Engineer: A phenylalanine on a loop stands out at this site, with one binder helix gathered around its ring. The target is a 4-fold beta flower domain-containing protein, and the design is a two-helix minibinder of 77 residues.

Target sequence: MTAYLYDLSGEWIAFRPSTDSRYLFDVRGTWIGWFPFHDDEVLTPDGDYLGSVAGDRLIQRFDYVYRGTPGYPGAPAFPGLPAYPGAASHAGSMGGCEDVPLLQHA

Starting binder: SKKLRQLAKIIAEYKEAIRRFKLVIRKIKAQIKELEKKGGEGKERVKEAKANLKHIERQMRKRHRRFIREVAAVLAQ

This is the structural model for those sequences.
């Protein structure tokens, strides 16, 4: 099933087509990142740190550990647009992180 | 007053982000210092910690550039 990711204010900002998809898309279906390490850390297609998944939030950690630059995974097919999932709660400050910049809200 | 509130928020968030980055940098520098005391067996770990320090410093510079863009956007209103 589609995994929805929110910013700290509870606005929907990204999704995975399934909970185990290696690809991450913004609300318009644009490919913005992927999970090269098989955990919660997300890189851009160019190999830069994008953010980390914490529960249903996508955030940037101030203490992200550099793990090298993995090889380019190949561009995914367009995922189709999921239905709007509604807002999540306002998480406030989670400490040690801030929102991923420049992501568009739904 | 609304423009001033926007700027105040942008400045406060930037100051907090930089403060957090500097704490991480201090921690990594302390780790490097301790690992260097151990000599040969610590060499690979020192190399990894130095690479991580360089990455964090790059992330802090990116955050500074974002701050500049945010201020410019408010002033262009």
């Amino acid at each position: 099933m589609t995994a929805y990711l929110y910013d700290l204010s509870g606005e929907w900002i990204a999704f995975r087509p399934s909970t185990d998809s290696r690809y991450l898309f913004d609300v318009r279906g644009t490919w913005i990142g992927w999970f090269p390490f098989h955990d919660d850390e997300v890189l851009t297609p160019d190999g830069d740190y994008l953010g980390s998944v914490a529960g249903d939030r996508l955030i940037q950690r101030f203490d992200y550990v550099y793990r090298g630059t993995p090889g380019y995974p190949g561009a995914p097919a367009f995922p189709g647009l999921p239905a709007y999932p509604g807002a999540a709660s306002h998480a406030g400050s989670m400490g040690g992180c801030e929102d991923v910049p420049l992501l568009q809200h739904a | 007053s609304k423009k001033l509130r926007q700027l105040a928020k942008i400045i406060a968030e930037y100051k907090e982000a930089i403060r957090r980055f500097k704490l991480v940098i201090r921690k990594i520098k302390a780790q490097i210092k301790e690992l260097e005391k151990k000599g040969g067996e610590g060499k690979e770990r020192v190399k990894e910690a130095k690479a991580n320090l360089k990455h964090i410093e790059r992330q802090m510079r990116k955050r500074h550039r974002r701050f500049i863009r945010e201020v410019a956007a408010v002033l262009a209103q």

Analyst: Every structure and binding change here comes from a computer prediction, and none is measured. Each step builds on the current lead, the best design so far, and is compared with it.

Engineer: What does A17L do on the binder's first helix?

Analyst: Predicted binding is far weaker, so the starting design stays. Binder Ala17 rests against target Phe62, and with leucine the binder can no longer be placed reliably. A methyl group may be all that fits there, though that is an inference.

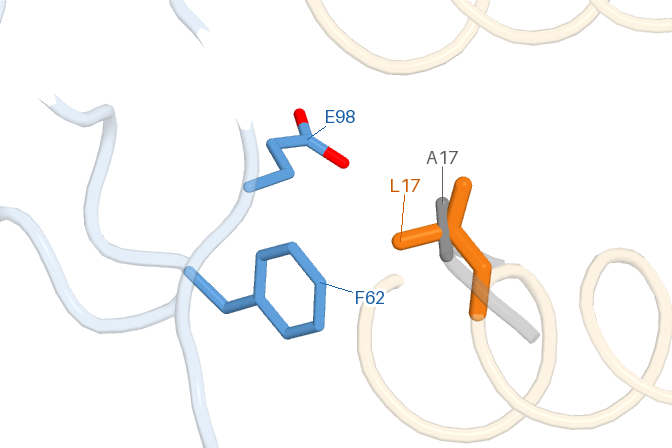
A17L near target Phe62 and Glu98, with the old side chain gray, the new one orange and target residues blue. In every panel, a dashed line is a polar contact in that particular model; only those that persist from model to model count as bonds in the text.

Engineer: And R20Q, a turn along the same helix?

Analyst: It is predicted to strengthen binding greatly and becomes the current lead. Both arginine and glutamine lie against target Phe62, so the contacts don't explain the gain. Possibly this spot prefers a neutral side chain to a long, positively charged one.

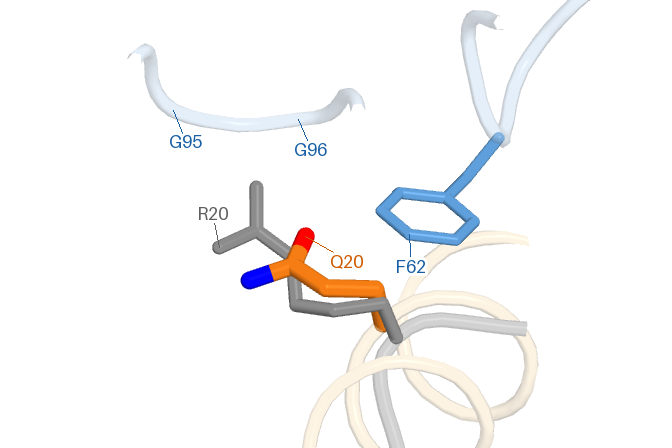
R20Q beside target Phe62, Gly95 and Gly96.

Engineer: How about A17F+H55V, one replacement on each helix?

Analyst: That is expected to be a far weaker binder and is dropped. Binder Ala17 meets target Phe62 and binder His55 meets target Tyr64 and Tyr66, but the variant has no dependable bound arrangement. Crowding at 17 would fit the leucine result, although losing the histidine ring could also matter.

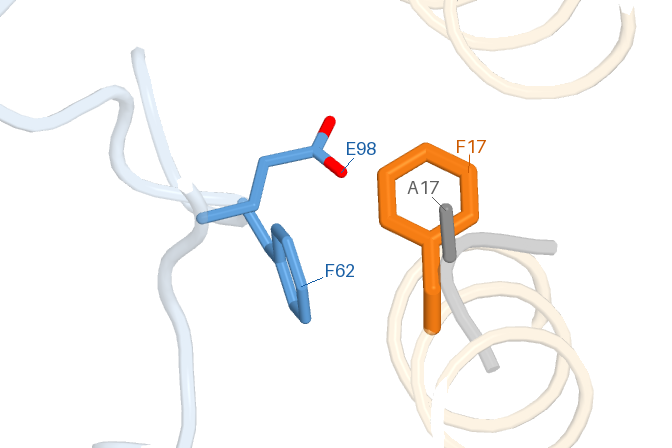
A17F with target Phe62 and Glu98.

Engineer: What happens with Q59R, on the second helix?

Analyst: Predicted binding is much stronger, and the replacement is carried forward. The glutamine has no lasting partner, whereas arginine lies against target Tyr49 and hydrogen-bonds to the backbone of target Arg61. Its reach and hydrogen-bond donors probably explain the gain, which comes even as binder Ile56 loses contact with target Asp63.

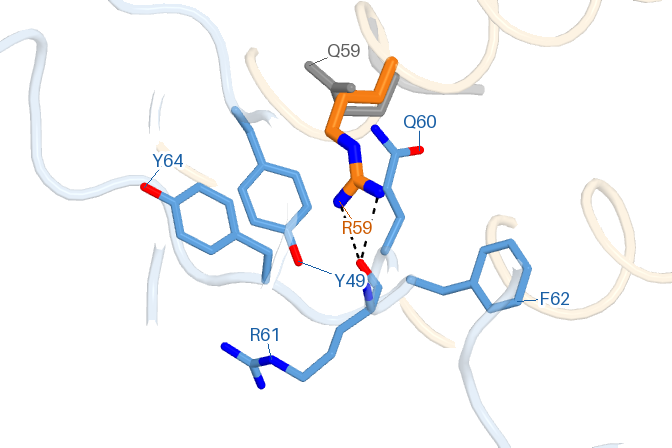
Q59R among target Tyr49, Gln60, Arg61, Phe62 and Tyr64.

Engineer: What about Q20Y+A51I?

Analyst: Predicted binding is about the same, so the current lead stands. Binder Tyr20 keeps glutamine's contact with target Phe62, extends to Gly95 and Gly96, and hydrogen-bonds to the Gly96 backbone. On the second helix, binder Ile51 meets target Tyr66 as alanine does, while binder His55 loses target Tyr64. Gains and losses may cancel, or each may matter little.

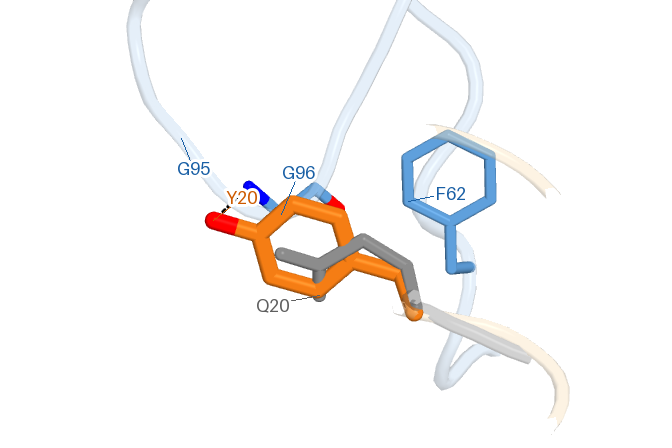
Q20Y alongside target Phe62, Gly95 and Gly96.

Engineer: How does Q31E+I56T compare?

Analyst: The pair is predicted to strengthen binding, and both join the current lead. Binder position 31, on the first helix, makes no consistent contact before or after. On the second, Ile56 grazes target Phe62 and Tyr64, and the smaller, polar threonine grazes only Tyr64. These contacts don't account for the gain, and neither replacement can be credited alone.

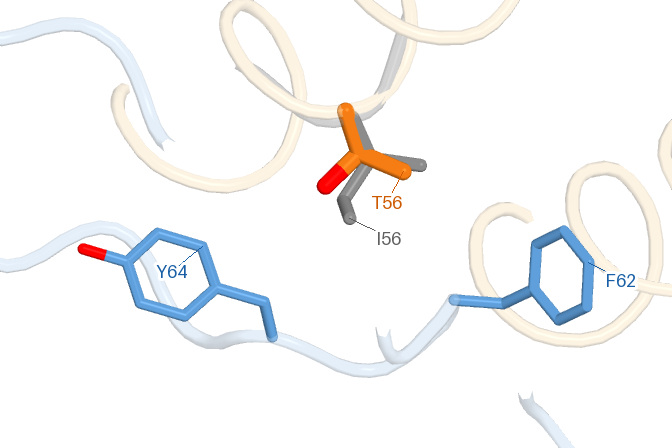
I56T near target Phe62 and Tyr64.

Engineer: And Q20M+A72Q?

Analyst: Expected binding hardly moves, and neither is kept. Methionine sits against target Phe62 just as glutamine does, suggesting that the amide is dispensable. Binder position 72, on the second helix, engages the target in neither form.

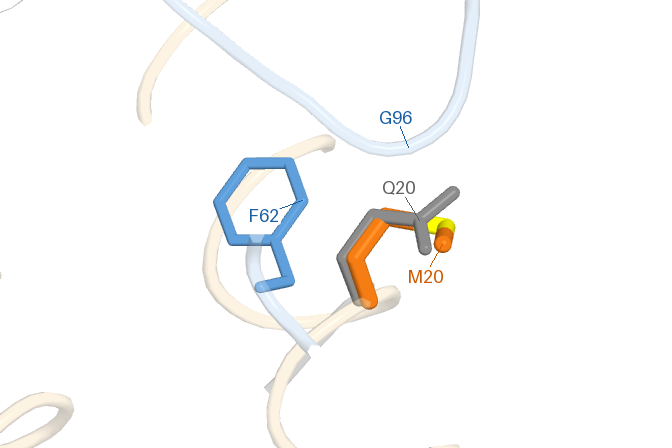
Q20M with target Phe62 and Gly96.

Engineer: What does R66L do on the second helix?

Analyst: It leaves predicted binding essentially unchanged, so arginine stays. Binder Arg66 forms a salt bridge with target Glu98 and touches Pro101. Leucine gives up the charge pair and nestles against target Pro101 and Leu102. Either the nonpolar contact compensates, or that bridge contributes little.

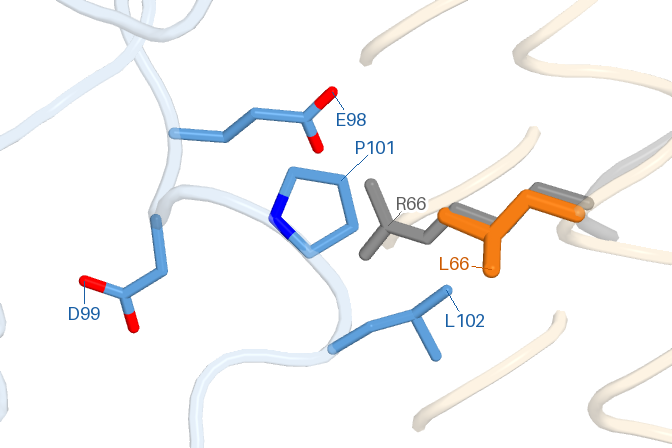
R66L near target Glu98, Asp99, Pro101 and Leu102.

Engineer: And N52W, earlier on that helix?

Analyst: It is expected to bind about equally well and isn't adopted. Binder Asn52 touches target Val65 and Tyr66 and hydrogen-bonds to the Tyr66 backbone. Tryptophan retains Val65 and bonds to the backbone of target Tyr64 instead, so one backbone bond may stand in for another.

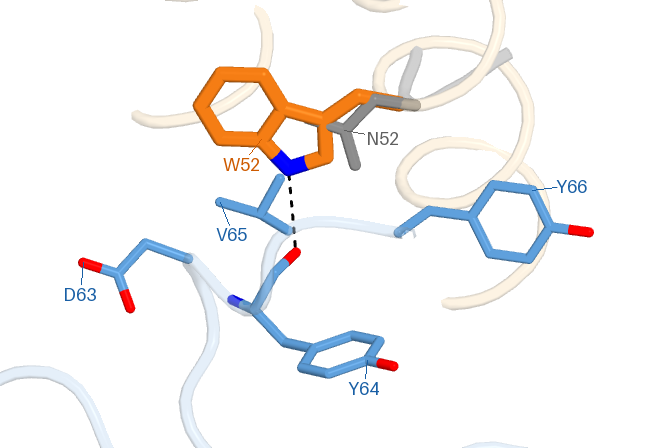
N52W along target Asp63, Tyr64, Val65 and Tyr66.

Engineer: How does R66N fare?

Analyst: Predicted binding stays level, leaving the current lead in place. Asparagine keeps the contact with target Pro101 and loses the salt bridge to Glu98. With no new partner to compensate, this suggests that the bridge from binder position 66 is not essential.

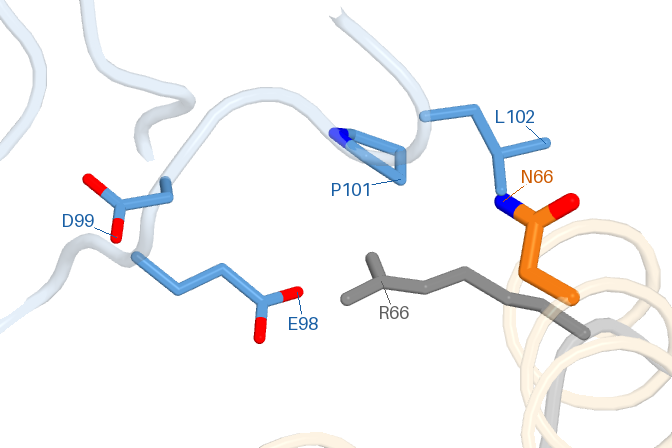
R66N beside target Glu98, Asp99, Pro101 and Leu102.

Engineer: What comes of F21V+R66Y?

Analyst: This step is predicted to weaken binding and is set aside. On the first helix, binder Phe21 presses against target Phe62, which valine hardly reaches. Binder Tyr66 trades the Glu98 bridge for target Pro101, Leu102 and Leu103, with a hydrogen bond to the Leu102 backbone. Elsewhere, binder Arg58 gains a salt bridge to target Asp48 and binder Arg59 a bond to the target Tyr64 backbone, while binder His55 loses Tyr64. Since 66 tolerates other replacements, the missing ring at 21 is the likelier cause, though it isn't isolated.

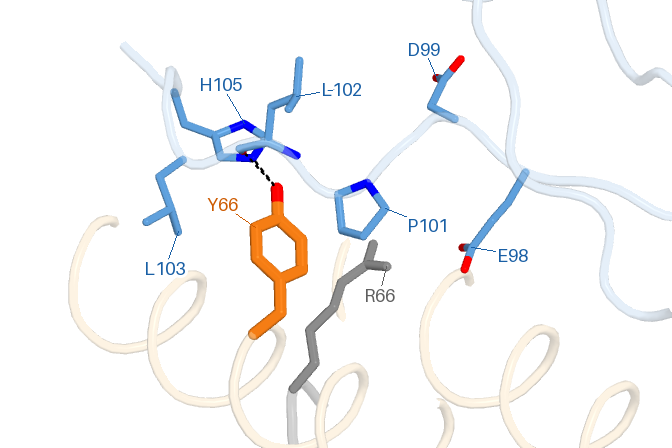
R66Y with target Glu98, Pro101, Leu102, Leu103 and their neighbours.

Engineer: What about Q20F?

Analyst: There is no appreciable change in predicted binding, so glutamine remains. Phenylalanine keeps target Phe62 and adds Gly95 and Gly96, much as tyrosine does. Covering more surface from this position apparently earns little.

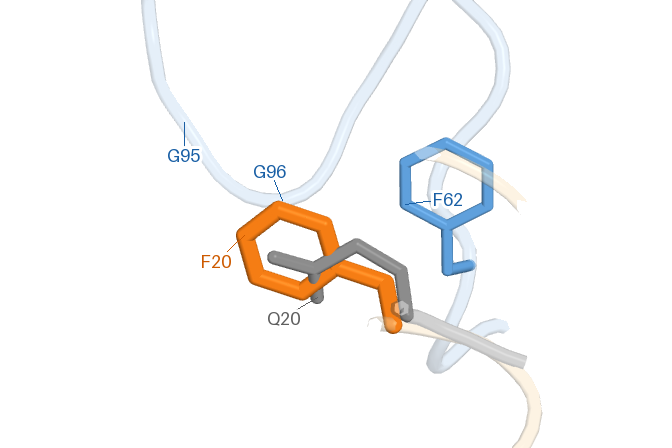
Q20F next to target Phe62, Gly95 and Gly96.

Engineer: And F21I+A51V?

Analyst: Predicted binding is far weaker, and the pair is discarded. Binder Ile21 only brushes target Phe62, while binder Val51 keeps alanine's contact with target Tyr66. Binder Arg59 gains contact with Phe62, but binder Val24, Asn52 and His55 no longer rest against target Phe62, Tyr66 and Tyr64, respectively. A branched aliphatic side chain at 21 may be a poor substitute for a flat ring, although valine at 51 could share the blame.

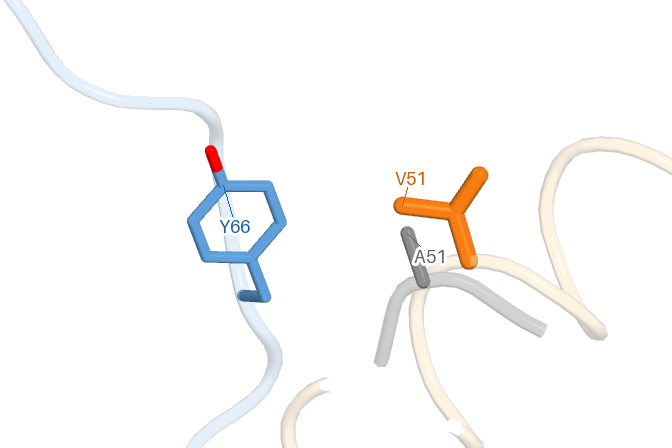
A51V beside target Tyr66.

Engineer: What does N52D do?

Analyst: Expected binding holds steady, and asparagine is retained. Aspartate has nearly the same shape and preserves the contacts with target Val65 and Tyr66, including the backbone hydrogen bond. A negative charge seems acceptable here.

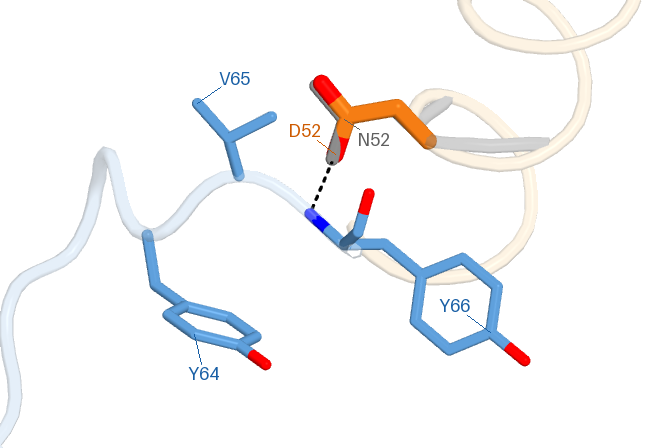
N52D with target Tyr64, Val65 and Tyr66.

Engineer: How about F21Y?

Analyst: It is predicted to bind much like the current lead, which stays. Tyrosine lies against target Phe62 as phenylalanine does. That supports the idea that binder position 21 needs an aromatic ring and has room for a hydroxyl.

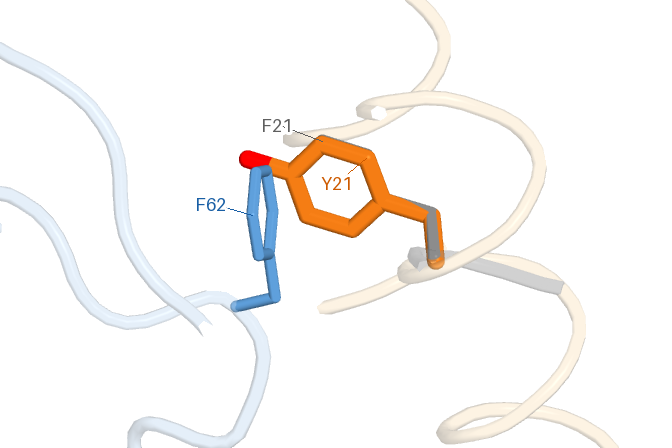
F21Y next to target Phe62.

Engineer: And K15A, on the first helix?

Analyst: Predicted binding is effectively the same, so lysine stays. Neither side chain has a stable partner on the target, which fits the lack of response.

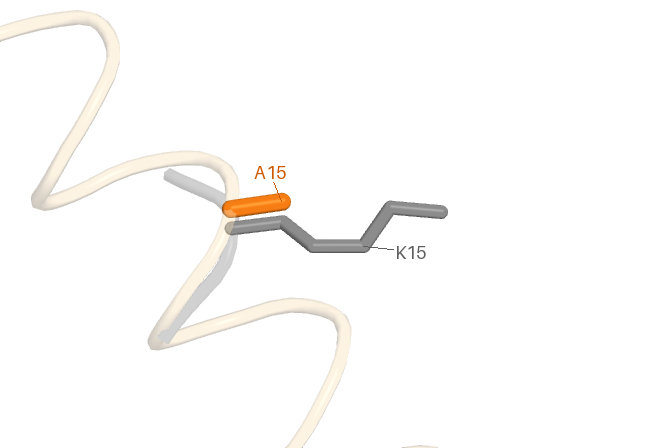
K15A, with no target residue close enough to be drawn.

Engineer: What happens with E13D+R59Y?

Analyst: The variant is expected to be a weaker binder and isn't kept. Binder position 13, on the first helix, has no regular contact either way. In the current lead, binder Arg59 touches target Tyr49 and bonds to the backbones of Arg61 and Phe62; tyrosine exchanges all that for contact with target Tyr64. Binder Ala51 and Asn52 also stop resting on target Tyr66, and binder His55 loses Tyr64. Removing arginine's hydrogen bonds is the probable cause, but aspartate, a poorer helix former, may contribute.

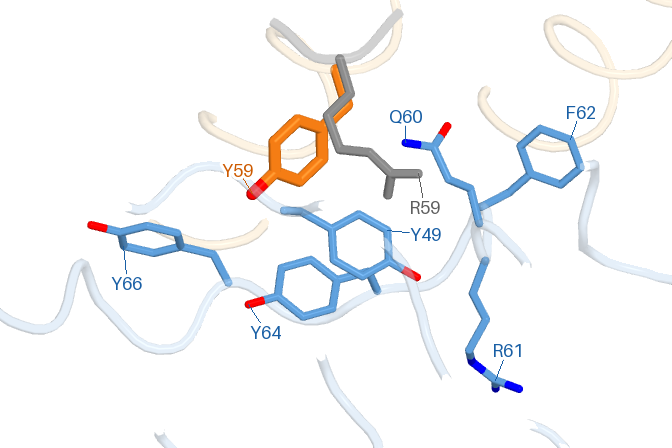
R59Y among target Tyr49, Arg61, Phe62, Tyr64 and nearby residues.

Engineer: And Q20H+R63Y?

Analyst: Together they are predicted to weaken binding, so neither is carried forward. Histidine preserves the contact with target Phe62. On the second helix, binder Tyr63 still touches target Glu98, but a hydrogen bond replaces arginine's salt bridge. Losing that charge pair is a plausible cause, given how many neutral residues position 20 accepts, yet histidine can't be ruled out.

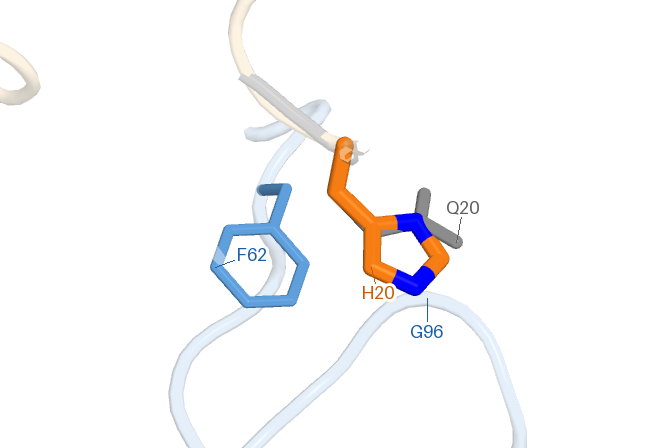
Q20H near target Phe62 and Gly96.

Engineer: Which design comes out best overall?

Analyst: The one carrying R20Q+Q31E+I56T+Q59R. Its predicted binding is far stronger than the start's, and its interface is modelled with confidence.

Final binder: SKKLRQLAKIIAEYKEAIRQFKLVIRKIKAEIKELEKKGGEGKERVKEAKANLKHTERRMRKRHRRFIREVAAVLAQ

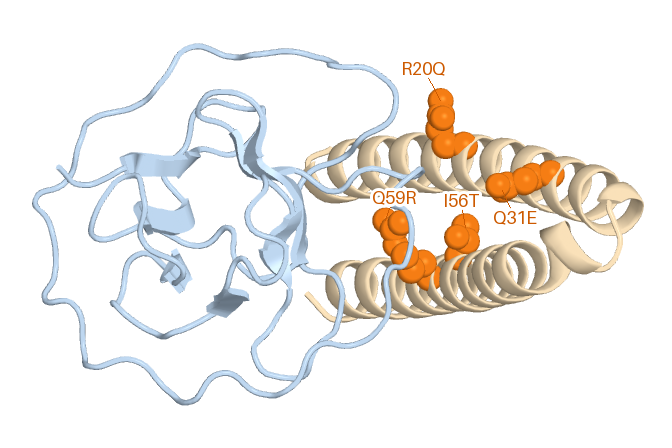
The whole final complex, with the target pale blue, the binder pale orange and side chains that differ from the start as orange spheres.

Engineer: So what does this target want from a binder?

Analyst: The predictions favor a close fit around target Phe62, supplied by binder Ala17, Gln20, Phe21 and Val24. That suggests a small residue at 17, an aromatic ring at 21 and a neutral side chain at 20, where glutamine does as well as larger ones.

On the second helix, they favor arginine at 59, reaching target Tyr49 and the backbone of Arg61 and Phe62, and probably arginine at 63, paired with target Glu98. Binder Ala51, Asn52 and His55 cover the target loop from Tyr64 to Tyr66. Binder positions 52 and 66 accept quite different side chains, and Glu31 and Thr56 are supported only as a pair.

The clearest things to avoid in the binder are leucine at 17 and arginine at 20. Paired replacements also argue, less directly, against phenylalanine at 17, valine or isoleucine at 21, and tyrosine in place of the arginines at 59 and 63.